# Fitting a helical minibinder to an SRPBCC domain

This site on an SRPBCC domain-containing protein from Actinomycetes poses a mixed chemical problem. Aromatic and aliphatic side chains lie beside glutamates, arginines and glycines, so a partner has to cover greasy surface without stranding polar groups away from water.

Target sequence: MSSYEARLTITREGAGLTARLALPGRTAQDALGAFTEPESLRKWWPGELTADLRRGGAYRVHFAPLGQTMTGVVEAYVPDERLVFTWGWAHELELAGRYQVAVSVHDQPDGTVLELQHGPRPGAELTPREGEVEGHLEGWEYFLPRLALAV

Starting binder, 66 residues: RSLEDKLFAFLARIYRALEENPEMARLFMTEEEREKVANNTPLSPEELRRAFERLREVEREARRRR

The predicted pose of the binder on its target:
């Protein structure tokens, strides 16, 4: 097992998933910056970030090849520790706010661990559309290893 | 409708093919479409749906040959 492949685990629980990504030699600032800084985000997630990083601010990533924007609202932001934003697509705003992504980063003696949860918002009753959760899983399985290489 | 439910996965499929399997990328995207993705230029809605459908066909063919 190479060090790169041992870095990521993802588990699915119902309509949600939890991913843990080890980032040896990186700081919490490096790790969370991959979600908060446009220049860092585009290195692993081919999108243009527009964000107002305070509760209630917009969190948007435009994926040019798709011509689509993931659009959300920041629910929590603690620098170098945590970012929570809702997950939706701009072309279906009537469905916005059903899902959220919570990113937490935890310093370790030799690096950082990033934990990502993507699932229903607290208190939401949600029946996933067919293939929706599987699509979230497939996306993070591809893009989180790219994040590990880019930071 | 099915593409709309799988946008994040399809984005991953596009980039995985371009970065890891150029022969696969040629099966479901034209040269012009691959150039657009490489230059961060949007595919048209029609190009996107066609690429998605072709990917599904490629996957169906692969299963049939098993």
């Amino acid at each position: 097992m190479s060090s790169y492949e041992a870095r990521l685990t993802i588990t699915r629980e119902g309509a949600g998933l939890t991913a843990r990504l080890a980032l040896p030699g990186r700081t919490a600032q490096d790790a969370l910056g991959a979600f908060t800084e446009p220049e860092s985000l585009r290195k692993w997630w081919p999108g243009e970030l527009t964000a107002d990083l305070r509760r209630g601010g917009a969190y948007r990533v435009h994926f040019a090849p798709l011509g689509q924007t993931m659009t959300g609202v920041v629910e929590a932001y603690v620098p170098d520790e945590r970012l929570v934003f809702t997950w939706g697509w701009a072309h279906e705003l009537e469905l916005a706010g059903r899902y959220q992504v919570a990113v937490s980063v935890h310093d370790q003696p030799d690096g950082t661990v990033l934990e990502l949860q993507h699932g229903p918002r607290p208190g939401a009753e949600l029946t996933p559309r067919e293939g929706e959760v599987e699509g979230h899983l497939e996306g993070w399985e591809y893009f989180l290893p790219r994040l590990a290489l880019a930071v | 409708r099915s593409l709309e439910d799988k946008l994040f996965a399809f984005l991953a499929r596009i980039y995985r093919a371009l970065e890891e399997n150029p022969e696969m990328a040629r099966l479901f995207m034209t040269e012009e479409e691959r150039e657009k993705v490489a230059n961060n230029t949007p595919l048209s809605p029609e190009e996107l749906r066609r690429a998605f459908e072709r990917l599904r066909e490629v996957e169906r063919e692969a299963r049939r040959r098993r």

All structures and binding outcomes here come from computed models of the complex, not from measurement. Every substitution is in the binder, and each design is built on and compared with the best so far, called the working design.

## Helix 1 and the target's charged residues

The first design combines A to G at position 9, E to D at position 19 and P to A at position 42, and predicted binding gets better. On binder helix 1, A9 rests against the target's G135 and E138, whereas G9 makes a backbone hydrogen bond with G135, perhaps because losing the methyl lets the helices approach. Binder D19 keeps the links to target Y142 and R146, and loop position 42 stays peripheral. No substitution earns the credit alone, and all three carry forward.

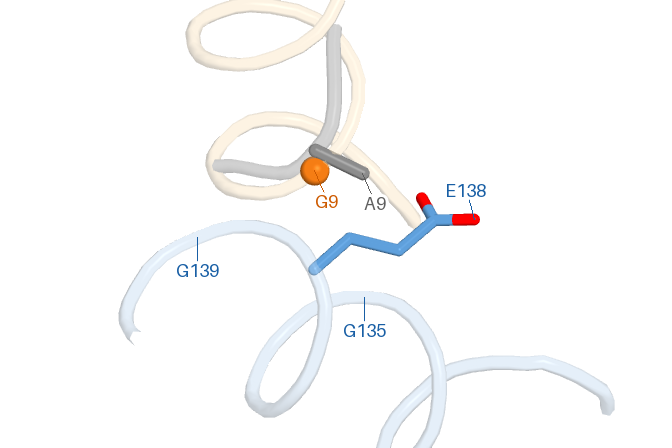
A to G at position 9 beside target G135, E138 and G139, with the old side chain gray, the new one orange and target residues blue. The close-ups each come from a single predicted structure, whose polar contacts are dashed; only those that persist from model to model count as bonds in the text.

Carrying R to S at position 1 and D to V at position 5, the binder improves in predicted binding. Binder D5 forms a salt bridge with target R129 but also sits near the negative E92. Valine lies against target R129 and E132, so relief of repulsion may outweigh the lost bridge. Binder S1 only grazes the target. Both substitutions join the working design.

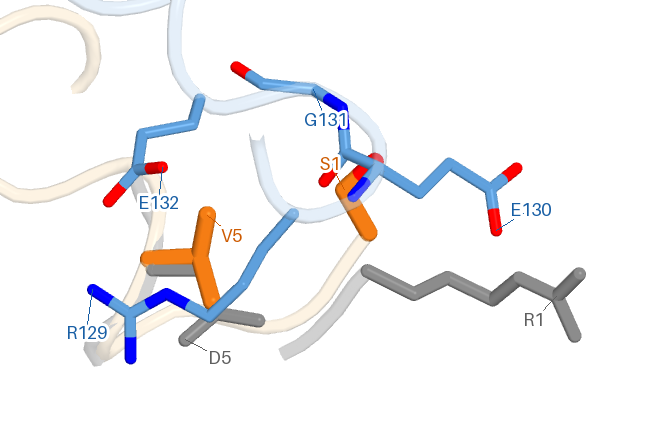
D to V at position 5 and R to S at position 1, with target R129 through E132.

## The central face of helix 1

In this binder, F to D at position 8 with V to I at position 37 sharply reduces predicted binding. Binder F8 nestles among the target's W45, W87, G139, W140 and F143. Aspartate hydrogen-bonds to target W89 but abandons those contacts and approaches the like-charged E132, probably a poor exchange. On helix 3, binder I37 loosens its contact with target P65.

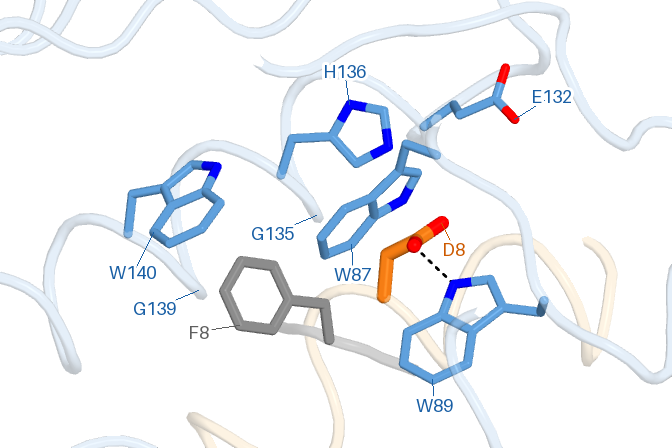
F to D at position 8, with target W87, W89, E132 and W140.

When it comes to L to V at position 7 and Y to D at position 15, modelled binding gets much worse. The shorter binder V7 no longer reaches target L66. Binder D15 gains a salt bridge with target R146 but gives up the tyrosine's contacts with P46 and P65. The new charge pair apparently cannot repay the lost nonpolar packing.

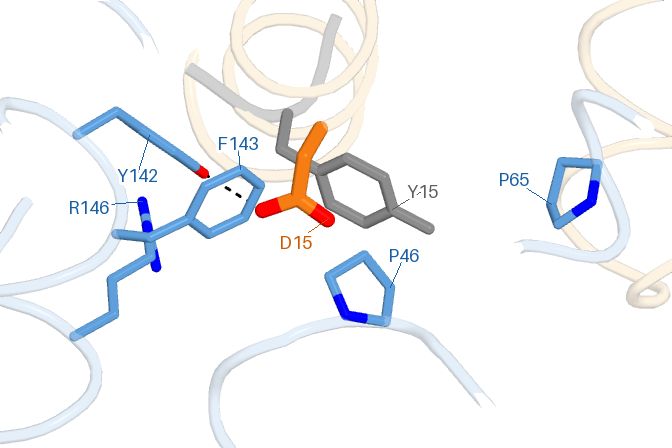
Y to D at position 15, with target P46, P65, Y142 and R146.

With E to L at position 4, A to S at position 12 and D to H at position 19, predicted binding is essentially unchanged. Binder L4 settles against target H91, and binder S12 adds a hydrogen bond to the target's E138 backbone. Histidine loses the polar links to target Y142 and R146. Gains and losses may cancel, and nothing is carried forward.

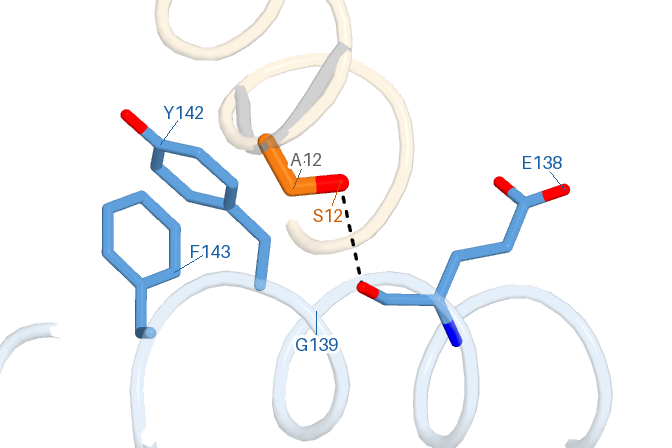
A to S at position 12, with target E138, Y142 and F143.

Pairing K to R at position 6 with L to V at position 11 greatly reduces predicted binding. Binder L11 spans the target's P46, F63, P65, L66 and F143, while valine reaches only L66 and F143. An underfilled hydrophobic pocket is the likely cost, despite a new salt bridge from binder R6 to target E138.

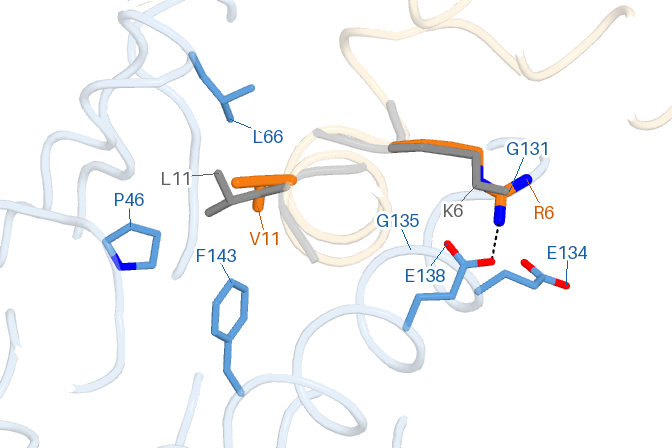
L to V at position 11 and K to R at position 6, with target P46, L66, E138 and F143.

For G to L at position 9, L to I at position 11 and R to Y at position 13, computed binding gets far worse. Leucine puts bulk against target G135 and E138, and the backbone hydrogen bond disappears. Binder I11 gains target W89 but loses P46 and P65, and binder Y13 finds no steady partner. Binder L7 and L48 also lose target L66, suggesting a shifted fit.

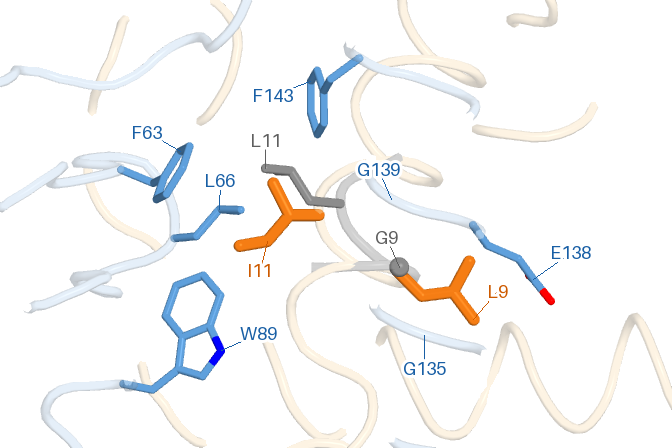
L to I at position 11 and G to L at position 9, with target F63, L66, G135 and F143.

Carrying K to Q at position 6 and A to Y at position 12, the binder is severely impaired in predicted binding. Glutamine keeps the contact with target G131. Binder A12 tucks against target Y142 and F143, whereas tyrosine trades F143 for E138, and binder G9 loses its backbone hydrogen bond. The ring plausibly props the helices apart.

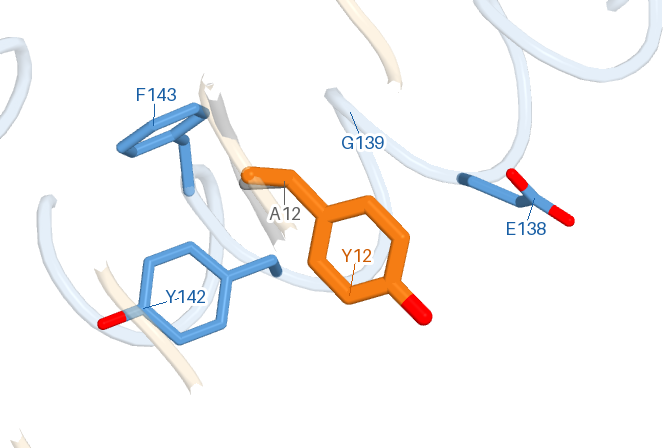
A to Y at position 12, with target E138, G139, Y142 and F143.

Together, L to I at position 7 and L to R at position 11 strongly reduce modelled binding. Isoleucine keeps leucine's partners. Arginine hydrogen-bonds to the backbone of target W45 and P46 but brings a charge among F63, L66 and F143, where shedding water is probably costly. Binder Y15 also loses target P65 and its hydrogen bond to Y142.

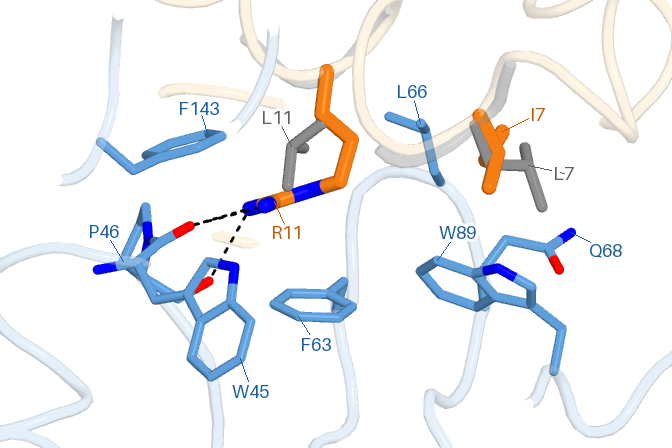
L to R at position 11 and L to I at position 7, with target W45, P46, F63 and L66.

## Helix 1 and the binder's loop

With K to E at position 6, R to G at position 16 and A to V at position 42, predicted binding gets worse. Glutamate shifts from target G131 to E132, G135 and H136, while binder V5 loses its packing and binder L7 loses target L66. Glycine gives up most contact with target Y142, and binder V42 stays peripheral. Any of the three could contribute to the decline.

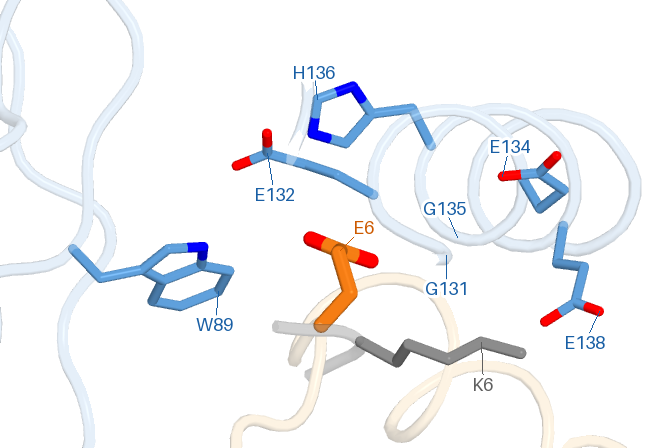
K to E at position 6, with target G131, E132, G135 and H136.

Bearing V to Y at position 5, L to M at position 11 and N to Y at position 40, the binder is expected to bind much more weakly. Binder Y5 adds a hydrogen bond to the target's E130 backbone, and binder Y40 meets target P46. However, binder M11 and Y15 both lack the former contact with target P65, hinting that shape matters at position 11 as well as hydrophobicity.

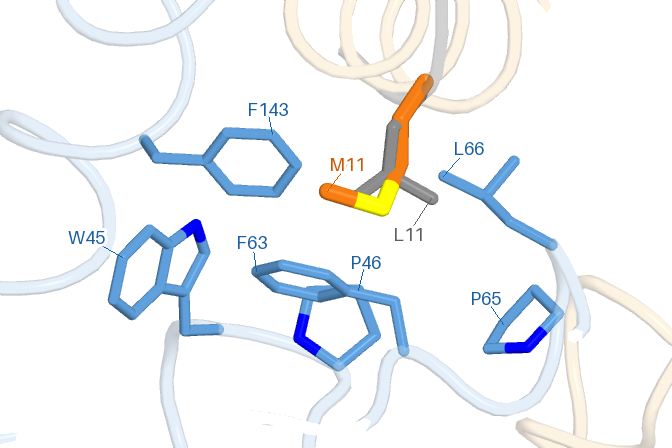
L to M at position 11, with target P46, F63, P65, L66 and F143.

Combining E to Y at position 4, L to I at position 7 and A to S at position 42 does not appreciably alter predicted binding. Tyrosine lies against target Q68 and H91, isoleucine retains L66, Q68 and W89, and serine hydrogen-bonds to the target backbone at A64 and G67. Binder Y15 loses target P65, possibly offsetting these gains. The working design stands.

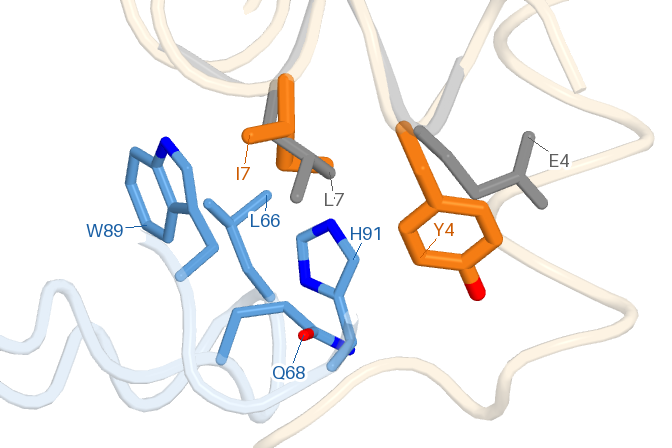
L to I at position 7 and E to Y at position 4, with target L66, Q68, W89 and H91.

As for V to F at position 5 with F to I at position 8, computed binding gets worse. Binder F5 keeps valine's partners. Isoleucine retains target W45 and W87 and gains F63 and H136, but loses G139, W140 and F143. Either that rearrangement or the added bulk at position 5 could be responsible.

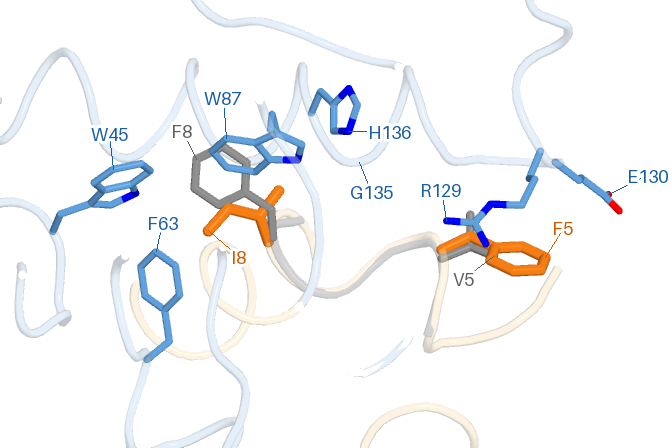
F to I at position 8 and V to F at position 5, with target W45, F63, W87 and R129.

Carrying G to M at position 9 and R to I at position 16, the binder is greatly impaired in predicted binding. Methionine, like leucine before it, meets target G135 and E138 without the backbone hydrogen bond, again suggesting too little room. Isoleucine still touches target Y142, but binder Y15 loses its hydrogen bond to that residue.

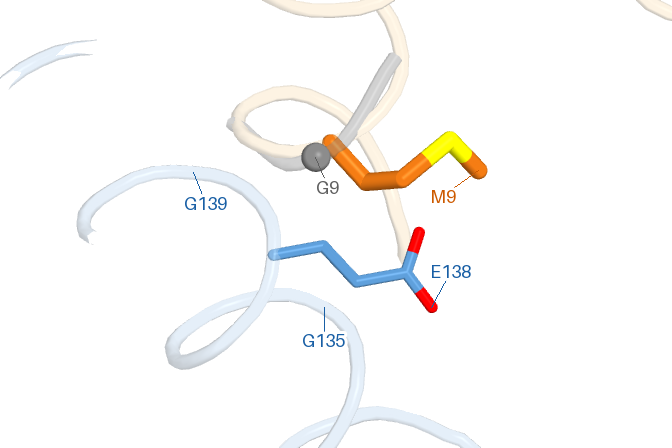
G to M at position 9, with target G135, E138 and G139.

In this binder, E to Y at position 4 with F to I at position 8 leaves predicted binding about level, and neither is kept. Binder I8 repeats its earlier contacts, binder Y4 leans on target H91, and binder A42 gains a backbone hydrogen bond with target A64. Isoleucine thus seems tolerable, though these gains may mask a cost.

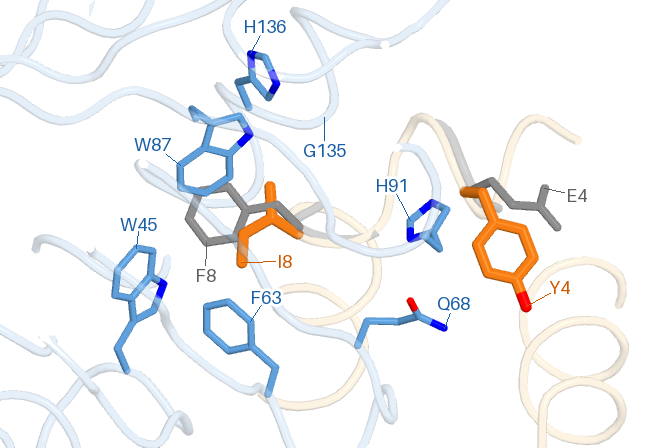
F to I at position 8 and E to Y at position 4, with target W45, F63, W87 and H91.

With M to V at position 24 and N to P at position 40, modelled binding gets much worse. Neither residue at position 24, on helix 2, steadily touches the target. Proline meets target P46, but two backbone hydrogen bonds vanish, from binder L43 to target P65 and binder Y15 to target Y142. Its rigid ring may reshape the loop.

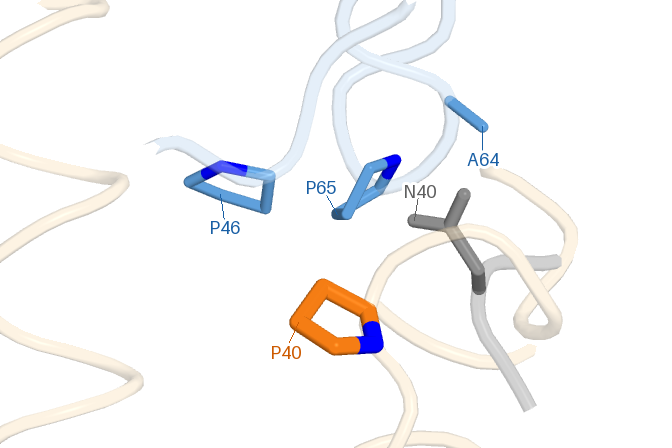
N to P at position 40, with target P46, A64 and P65.

Carrying K to N at position 6 and S to T at position 44, the binder is about unchanged in predicted binding, and neither is kept. Asparagine only brushes target G131, where lysine rests, suggesting that contact matters little. Position 44 has no lasting target partner either way.

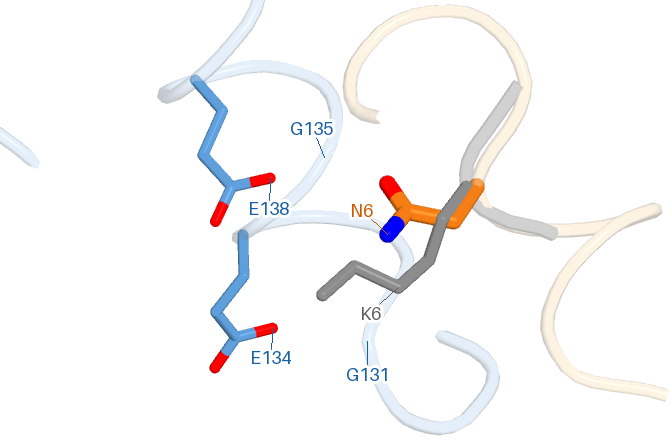
K to N at position 6, with target G131, G135 and E138.

Together, R to E at position 13 and A to F at position 42 reduce computed binding. Phenylalanine firms up alanine's faint contacts with target A64, P65 and G67 and adds a backbone hydrogen bond. But glutamate replaces a positive charge with a negative one near target E138, and repulsion may outweigh those gains.

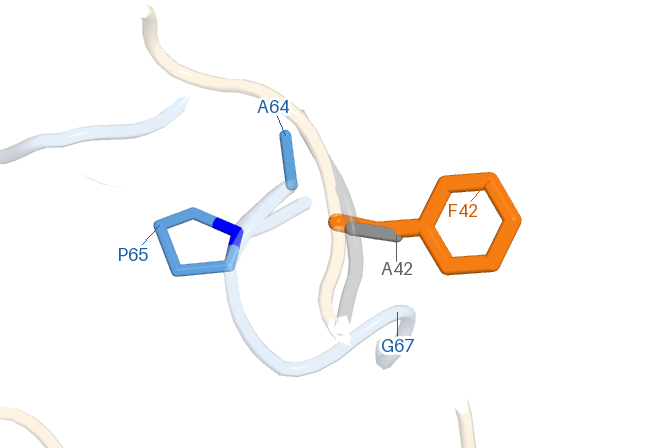
A to F at position 42, with target A64, P65 and G67.

For V to K at position 5 and A to Y at position 42, predicted binding gets far worse. Lysine trades target E132 for E130 and brings a positive charge beside R129, while tyrosine rests on G67 alone. These contacts do not clearly explain so large a drop.

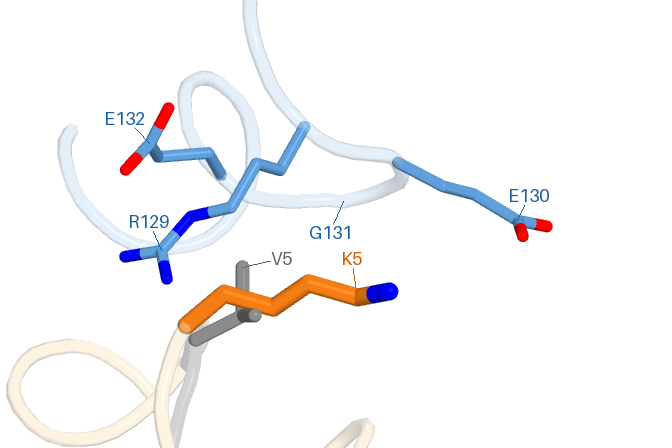
V to K at position 5, with target R129 through E132.

## The whole interface

The best design overall is the second, carrying S1, V5, G9, D19 and A42. It is predicted to bind far better than the starting binder, with a confidently modelled interface.

Final binder: SSLEVKLFGFLARIYRALDENPEMARLFMTEEEREKVANNTALSPEELRRAFERLREVEREARRRR

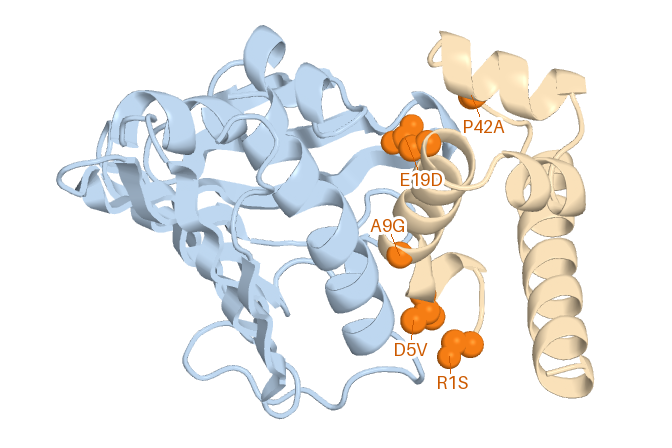
The final complex, target pale blue and binder pale orange, with side chains that differ from the start as orange spheres.

Because substitutions come in groups, each position's preference is an inference. The predictions favor a hydrophobic face on binder helix 1: leucine or isoleucine at 7, phenylalanine or possibly isoleucine at 8, leucine specifically at 11, and tyrosine at 15 against target P46 and P65. They favor small residues where the helices meet, with glycine at 9 and alanine or serine at 12. At the edges, they favor valine at 5, allow aspartate at 19 to pair with target R146, and favor a loop that preserves binder L43's backbone bond to target P65. They argue against charges at 8, 11 and 15, bulk at 9 and 12, proline at 40 and, more tentatively, glutamate at 6 or 13 beside the target's own glutamates.